Sequence changes in a nanobody against a bacterial YCII-related domain-containing protein

The target was a bacterial YCII-related domain-containing protein.

Target sequence: MFIVSVTYTADLSQIDAHLPAHIEFLKKHFDAGNFLLSGRKQPRTGGIIIAAMHNEQELWSILRQDPFHLHGVAEYALTRFLPTMSREDVAFLKEV

Starting nanobody, numbered sequentially along the chain: EVQLVESGGGVVQPGRSLRLSCAASGFKFRLFDMHWVRQAPGKGLEWIGNIDPLGKTNYNPSLKSLVTISRDDSTNTLYLQMNSLRAEDTAIYYCARGSFGSPPTMSGLVYWGKGTLVTVSS

Here is the predicted structure of the unmutated complex.
């Protein structure tokens, strides 16, 4: 599993211009099961994506298609971890 | 893209058993609820049951003793085992993808296979 830290490198007016396309990119990957959760950082300096895969190259093949990446308005930091503990109702996420 | 392909349909004698398969692709199969639905000739859709990512099943009470749903996450395959088949079990059988925590009904199912025909005839 990956934590994707998205950090904006442009002003919020430029981010907002690409936000509708970025949301459609997120919806596609939620629908495919590649992403489990996303949200804005507080304060609004970027976002977080929780990605359901082991392979960093697989994840980058997806992130390259993000409108924020394509327009050069964000940077990405990846943290990989192995979920070993969870609530019972999400135990299917273990080792994802 | 999400793809669901049913197989294992055909002509079967009454009293026999049949196992249907649904091959899934284009999504992370192990993370989704999966459903079986059927449609008899001239009738509406009938929900058969579902299976969640943990392997927990729910069945239509009218079919519970006749069917078993299982999944193999290593092959991205959903199964329907049907026993003691009757003429009234003649239908097109569909697999469908649910979302996590969706109700145990066919309401709100968006992704469906094309179906496989089962004909129970002597």
């Amino acid at each position: 599993m990956f934590i994707v830290s998205v950090t904006y490198t442009a002003d919020l007016s430029q981010i907002d211009a690409h936000l509708p396309a970025h949301i459609e990119f997120l919806k596609k990957h939620f629908d495919a099961g590649n992403f489990l959760l996303s949200g804005r950082k507080q304060p609004r300096t970027g976002g977080i994506i929780i990605a359901a895969m082991h392979n960093e190259q697989e994840l980058w093949s997806i992130l390259r298609q993000d409108p924020f990446h394509l327009h050069g308005v964000a940077e990405y930091a990846l943290t990989r971890f192995l979920p070993t503990m969870s609530r019972e109702d999400v135990a299917f996420l273990k080792e994802v | 893209e999400v793809q669901l392909v049913e197989s294992g349909g055909g002509v079967v004698q009454p009293g026999r058993s049949l196992r249907l398969s649904c091959a899934a692709s284009g999504f992370k199969f192990r993370l989704f609820d999966m459903h079986w639905v059927r449609q008899a000739p001239g009738k509406g859709l009938e929900w058969i049951g579902n299976i969640d990512p943990l392997g927990k099943t729910n069945y239509n009470p009218s079919l519970k003793s006749l069917v078993t749903i299982s999944r193999d996450d290593s092959t991205n395959t959903l199964y329907l085992q049907m026993n003691s088949l009757r003429a009234e079990d003649t239908a097109i059988y569909y697999c469908a993808r649910g979302s996590f925590g969706s109700p145990p009904t066919m309401s709100g199912l968006v992704y469906w296979g094309k179906g496989t025909l089962v004909t129970v005839s002597s």

Nothing was assayed, so all structures and effects on binding here are a model's predictions.

The first mutant altered the binder's CDR1 with R30G and F32I. Arg30 had hydrogen-bonded to the backbone of target Phe92, and Phe32 had rested against target Ala32 and Gly33. The predicted grip stayed about as it was, so the starting design remained the baseline. Neither new residue held a steady contact, while binder Phe100 moved from target Phe92 to Phe30 and Asp31, which may have offset the losses.

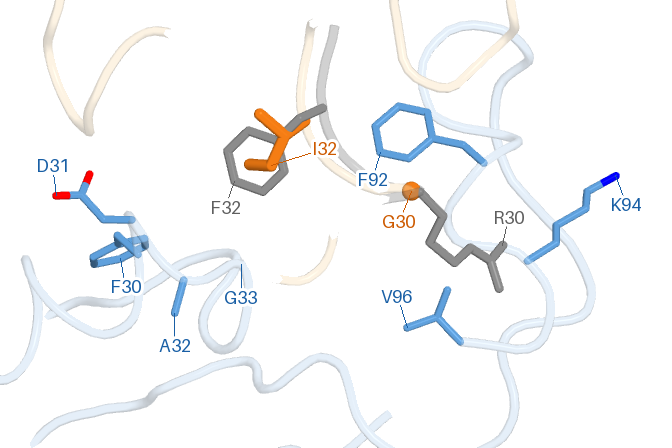
R30G and F32I near target Ala32, Gly33 and Phe92, with old side chains in gray, new ones in orange and target residues in blue. Here and below, any dashes link polar atoms that lie close in one sampled model; the description keeps to bonds found in a majority of the models.

The next mutant combined L31K in CDR1 with Y111F in CDR3. Leu31 had leaned on target Phe92, and Tyr111 had both packed against and hydrogen-bonded to target Asp31. Predicted affinity fell sharply. The binder could no longer be placed on the target with confidence. A charge beside an aromatic ring and a missing hydroxyl were both plausible causes, but could not be separated.

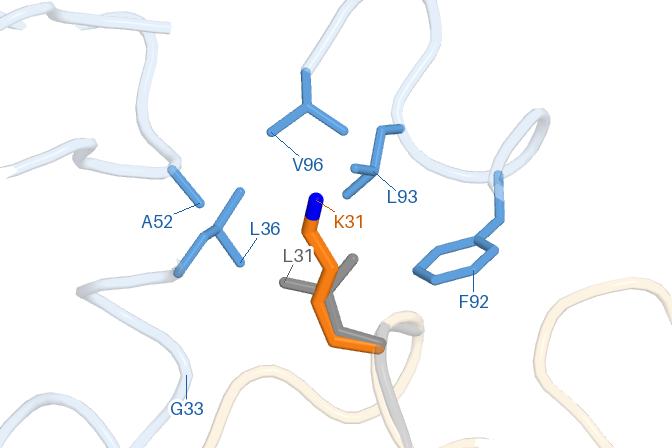
L31K laid onto the baseline's pose, near target Leu36, Phe92 and Leu93.

L54I changed a CDR2 leucine that lay against target Ala91 and Phe92. It was expected to raise affinity, and this mutant became the baseline. Ile54 kept only the Phe92 contact, but binder Leu31 reached target Gly33, and binder Phe100 left target Phe92 for Phe30 and a backbone hydrogen bond with Asp31. The benefit may have come from this wider resettling, since the local contacts did not explain it.

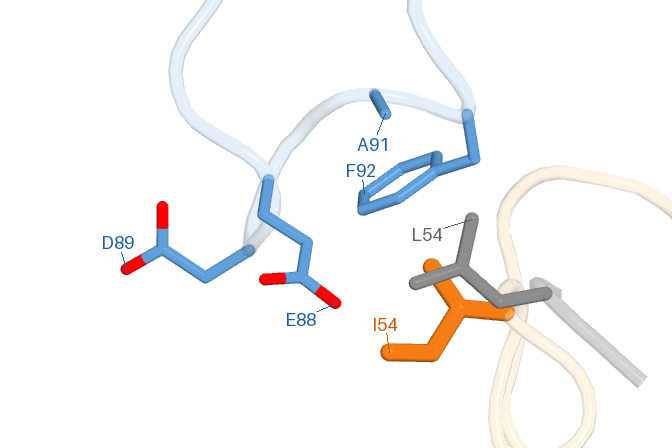
L54I beside target Asp89, Ala91 and Phe92.

The binder was then altered by Y111S, replacing the tyrosine that met target Asp31. Its modelled grip loosened. Ser111 made no lasting contact with the target. Serine also carries a hydroxyl, but it was probably too short to deliver it to the aspartate, and it had no ring to pack with.

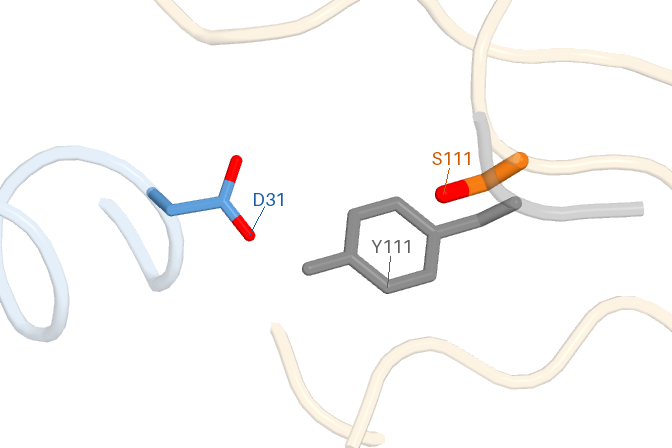
Y111S with target Asp31.

I54K and G98R came together. Ile54 had touched target Phe92, while Gly98 in CDR3 had only grazed target Asp31. Predicted affinity rose, and both changes entered the baseline. Lys54 lay against target Asp89 as well as Phe92, Arg98 still hardly met Asp31, and binder Phe100 gained contact with target Lys27. Extra positive charge near acidic target residues may have helped, though neither change could be credited alone.

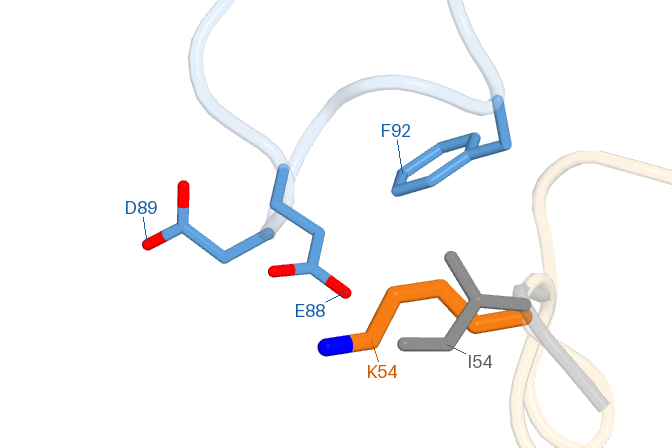
I54K beside target Glu88, Asp89 and Phe92.

K28G in CDR1 was paired with Y111R. Lys28 had made a backbone-to-backbone hydrogen bond with target Ala32, contacts with Gly33, Asn34 and Ala52, a hydrogen bond to Asn34 and a salt bridge to Glu58. Tyr111 had engaged target Asp31. The pair was expected to lower affinity greatly. Gly28 retained only the backbone bond, and Arg111 formed a salt bridge with Asp31. That new ion pair apparently could not replace what the lysine and tyrosine side chains had supplied.

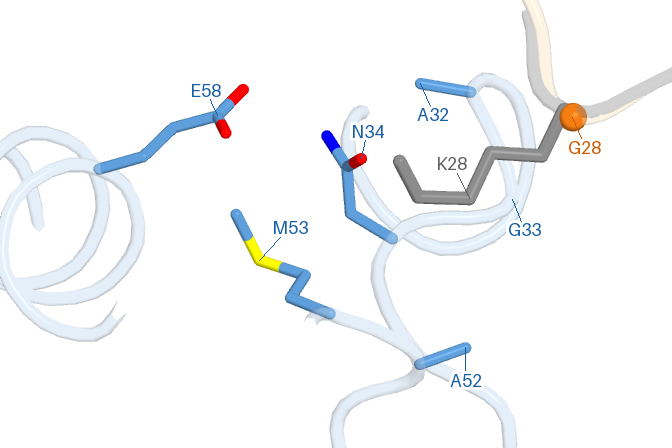
K28G with target Ala32, Asn34, Ala52 and Glu58.

P53N altered the CDR2 proline that sat against target Phe92, and the computed grip loosened. Asn53 still touched the ring and binder Leu31 reached target Val96, but the hydrogen bonds from binder Lys28 to target Asn34 and from binder Arg30 to target Phe92 disappeared. A polar amide was probably a poorer partner for the aromatic surface than compact, nonpolar proline.

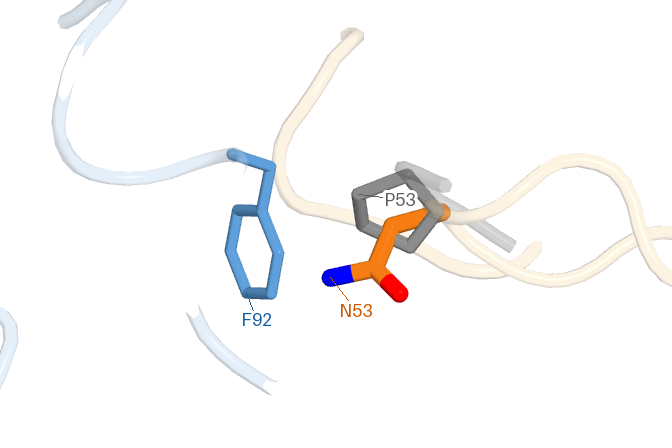
P53N beside target Phe92.

The binder was next modified through P53S and R97Q. Pro53 had rested on target Phe92, while Arg97 in CDR3 had held target Asp31 by packing, a salt bridge and a hydrogen bond to its backbone. Predicted affinity fell steeply. Ser53 had no stable contact, and Gln97 kept only the hydrogen bond. Binder Lys28 also lost its salt bridge to target Glu58. New hydrogen bonds appeared elsewhere, but seemingly did not make up for the lost packing and charge pairing.

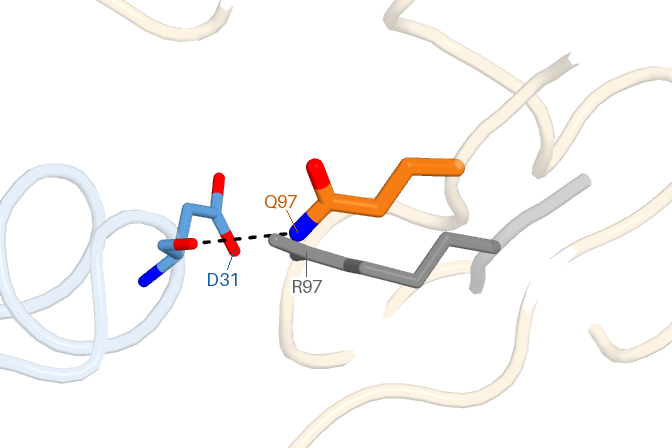
R97Q with target Asp31.

K54L and R97K replaced the lysine lying against target Asp89 and Phe92 and the arginine paired with target Asp31. Together they were expected to raise affinity, and both were carried into the baseline. The restored Leu54 touched target Asp89, Ala91 and Phe92. Lys97 kept the bond to Asp31's backbone without the salt bridge, binder Ser99 gained a hydrogen bond to that aspartate, and binder Lys28 lost contact with target Ala52. Broader packing in CDR2, the rearranged bonding in CDR3, or both could have accounted for the gain.

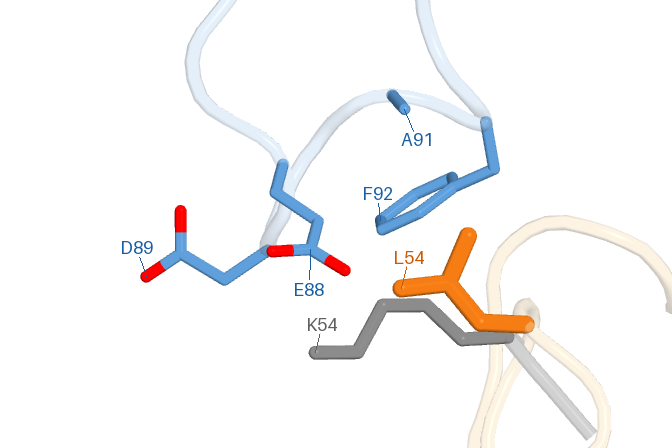
K54L beside target Asp89, Ala91 and Phe92.

F27R altered the CDR1 phenylalanine that covered target Ala32. The predicted grip was thereby loosened considerably. Arg27 formed a salt bridge with target Glu58, while neighboring binder Lys28 lost its backbone bond to target Ala32 and its hold on Asn34. The new charge pair seems to have come at the cost of the loop's alignment.

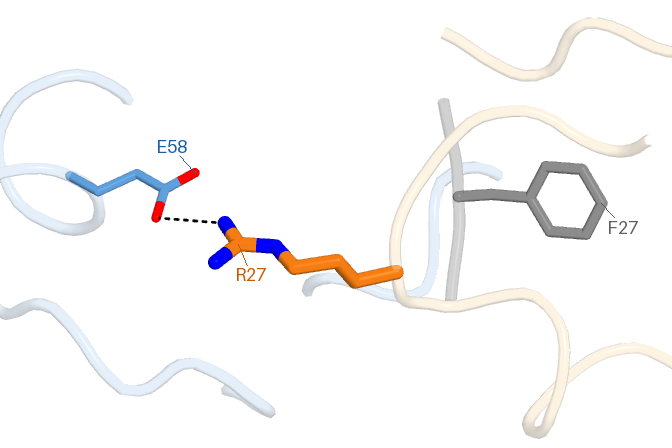
F27R with target Glu58, the previous binder laid onto the new pose.

L54I was then applied to the current baseline, where the leucine touched target Asp89, Ala91 and Phe92. Predicted affinity fell. Ile54 reached only Phe92, perhaps because it branches closer to the backbone. The same change had been favorable in the starting design, so the preference here appeared to depend on binder positions 97 and 98, the only differences between the two backgrounds.

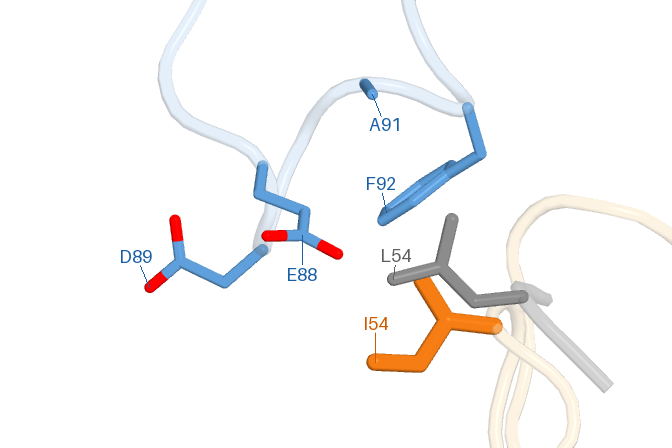
L54I with target Glu88, Asp89, Ala91 and Phe92.

R30K and P53A changed two partners of target Phe92, the arginine bonded to its backbone and the proline packed against it. They were expected to leave affinity essentially intact, and the baseline was kept. Lys30 merely brushed target Phe92 and Val96, Ala53 still packed against Phe92, and binder Lys28 regained target Ala52. This suggested that the arginine's hydrogen bond was dispensable and that a small nonpolar residue could stand in for proline.

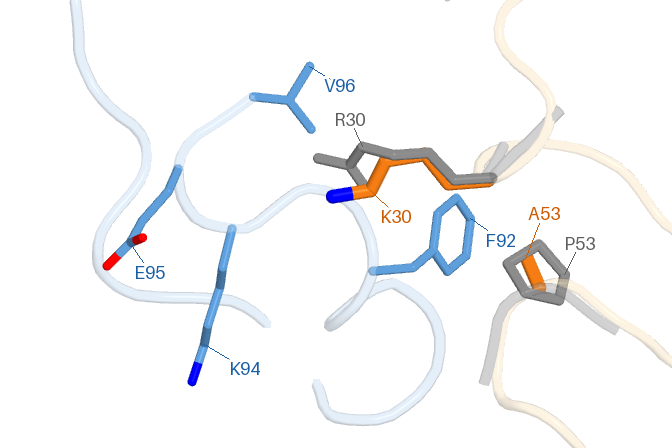
R30K and P53A near target Phe92, Glu95 and Val96.

CDR1 was next altered by G26L and L31H. Gly26 had scarcely reached target Ala32, and Leu31 had sat against target Gly33 and Phe92. The modelled grip loosened. Leu26 remained peripheral, while His31 hydrogen-bonded to the backbone of Gly33 and touched target Phe92 and Leu93. Binder Leu54 lost target Ala91. Burying a polar ring in this greasy patch may have cost more than the bond returned, although losing glycine's flexibility could also have mattered.

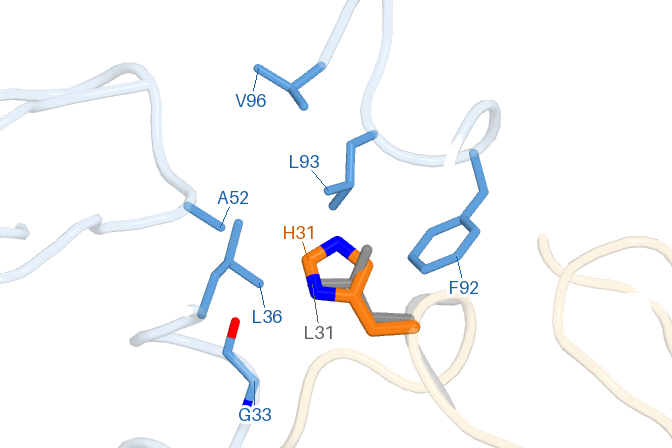
L31H among target Gly33, Phe92 and Leu93.

L31W came with F100K. Leu31 had contacted target Gly33 and Phe92, while Phe100 in CDR3 had lain against target Lys27 and Phe30 and made a backbone hydrogen bond with Asp31. Predicted affinity fell a long way. Trp31 spread across target Leu36, Ala52, Phe92 and Val96, and Lys100 kept Phe30 and Asp31 but lost Lys27. Binder Lys28 lost its salt bridge, and binder Arg30 traded target Phe92 for a salt bridge to Glu95. The bulky indole may have displaced CDR1, or the phenyl ring may have been missed in CDR3.

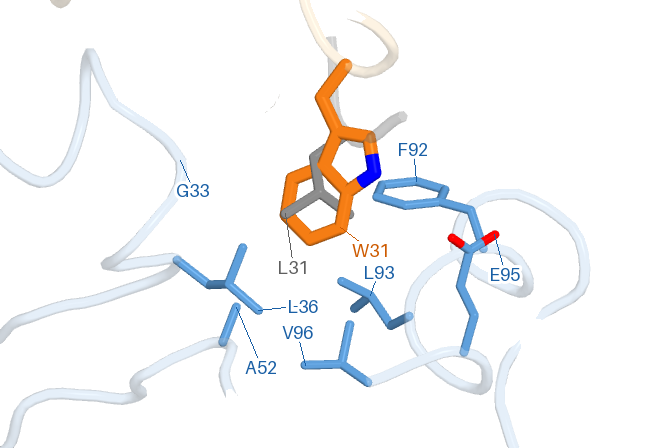
L31W among target Leu36, Ala52, Phe92 and Val96.

F32I and P53I replaced the phenylalanine spanning target Asp31, Ala32 and Gly33 and the proline on target Phe92. They were expected to lower affinity severely. Ile32 only skimmed the target, and although Ile53 still met Phe92, binder Lys28, Arg30 and Leu31 all lost interactions. F32I had been tolerated alongside R30G, which hinted at crowding by Ile53, but the different background left that uncertain.

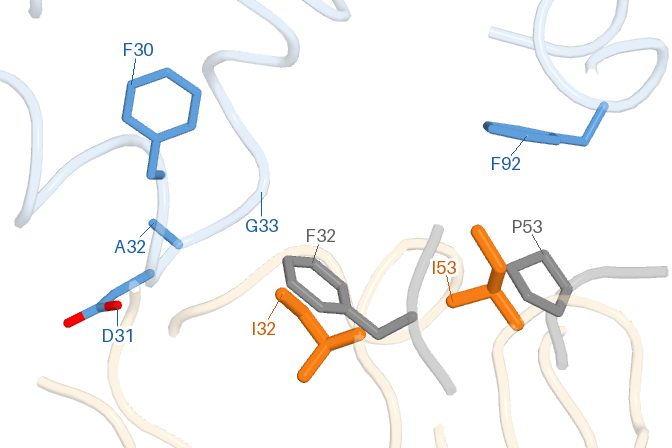
F32I and P53I near target Asp31, Ala32, Gly33 and Phe92.

F27L and K28F altered the phenylalanine on target Ala32 and the lysine engaging target Ala32, Gly33, Asn34 and Glu58. The predicted grip loosened. Leu27 still touched Ala32, and Phe28 kept the backbone bond while lying against target Gly33, Ala52 and Val96. Among other shifts, binder Lys97 gained a salt bridge to target Asp31 and binder Pro53 left target Phe92. The new contacts probably could not replace the polar links to Asn34 and Glu58, though the changes were not tested separately.

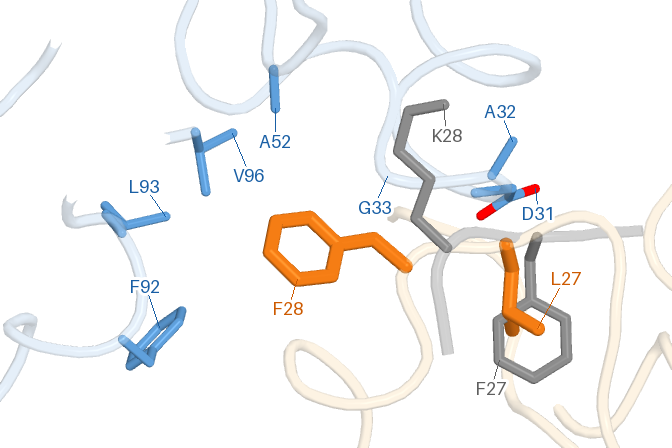
F27L and K28F near target Ala32, Gly33, Ala52 and Val96.

The best design overall was the baseline produced by K54L and R97K. With position 54 back at leucine, it differed from the start only by R97K and G98R, yet it was predicted to bind far better.

Final sequence: EVQLVESGGGVVQPGRSLRLSCAASGFKFRLFDMHWVRQAPGKGLEWIGNIDPLGKTNYNPSLKSLVTISRDDSTNTLYLQMNSLRAEDTAIYYCAKRSFGSPPTMSGLVYWGKGTLVTVSS

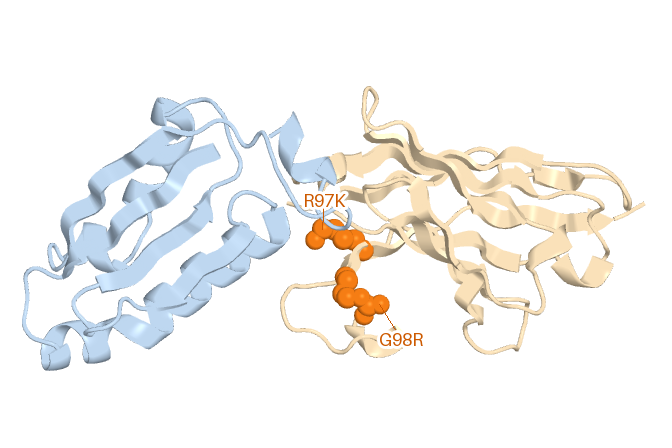
The whole final complex, with the target in pale blue, the binder in pale orange and the side chains from R97K and G98R as orange spheres.

Taken together, the predictions favored a binder that held both the target's Asp31 to Asn34 stretch and its nonpolar patch around Phe92. In CDR1 that meant a hydrophobic Phe27 on target Ala32, Lys28 reaching target Asn34 and Glu58, a medium-sized nonpolar Leu31, and probably the ring of Phe32. In CDR2 it meant a compact proline or alanine at 53 and, with the final CDR3, leucine at 54. In CDR3 the favored arrangement had basic Lys97 and Arg98 together, Ser99 and the long, hydroxyl-bearing Tyr111 bonded to target Asp31, and aromatic Phe100 against target Lys27 and Phe30. Binder Arg30 appeared replaceable.

The predictions argued against arginine at binder position 27, a polar residue at 53 and a short one at 111. Less directly, from paired changes, they disfavored removing Lys28 or putting polar or bulky residues at 31. A new salt bridge or broader packing generally brought no predicted benefit when it came with the loss of Lys28's polar contacts.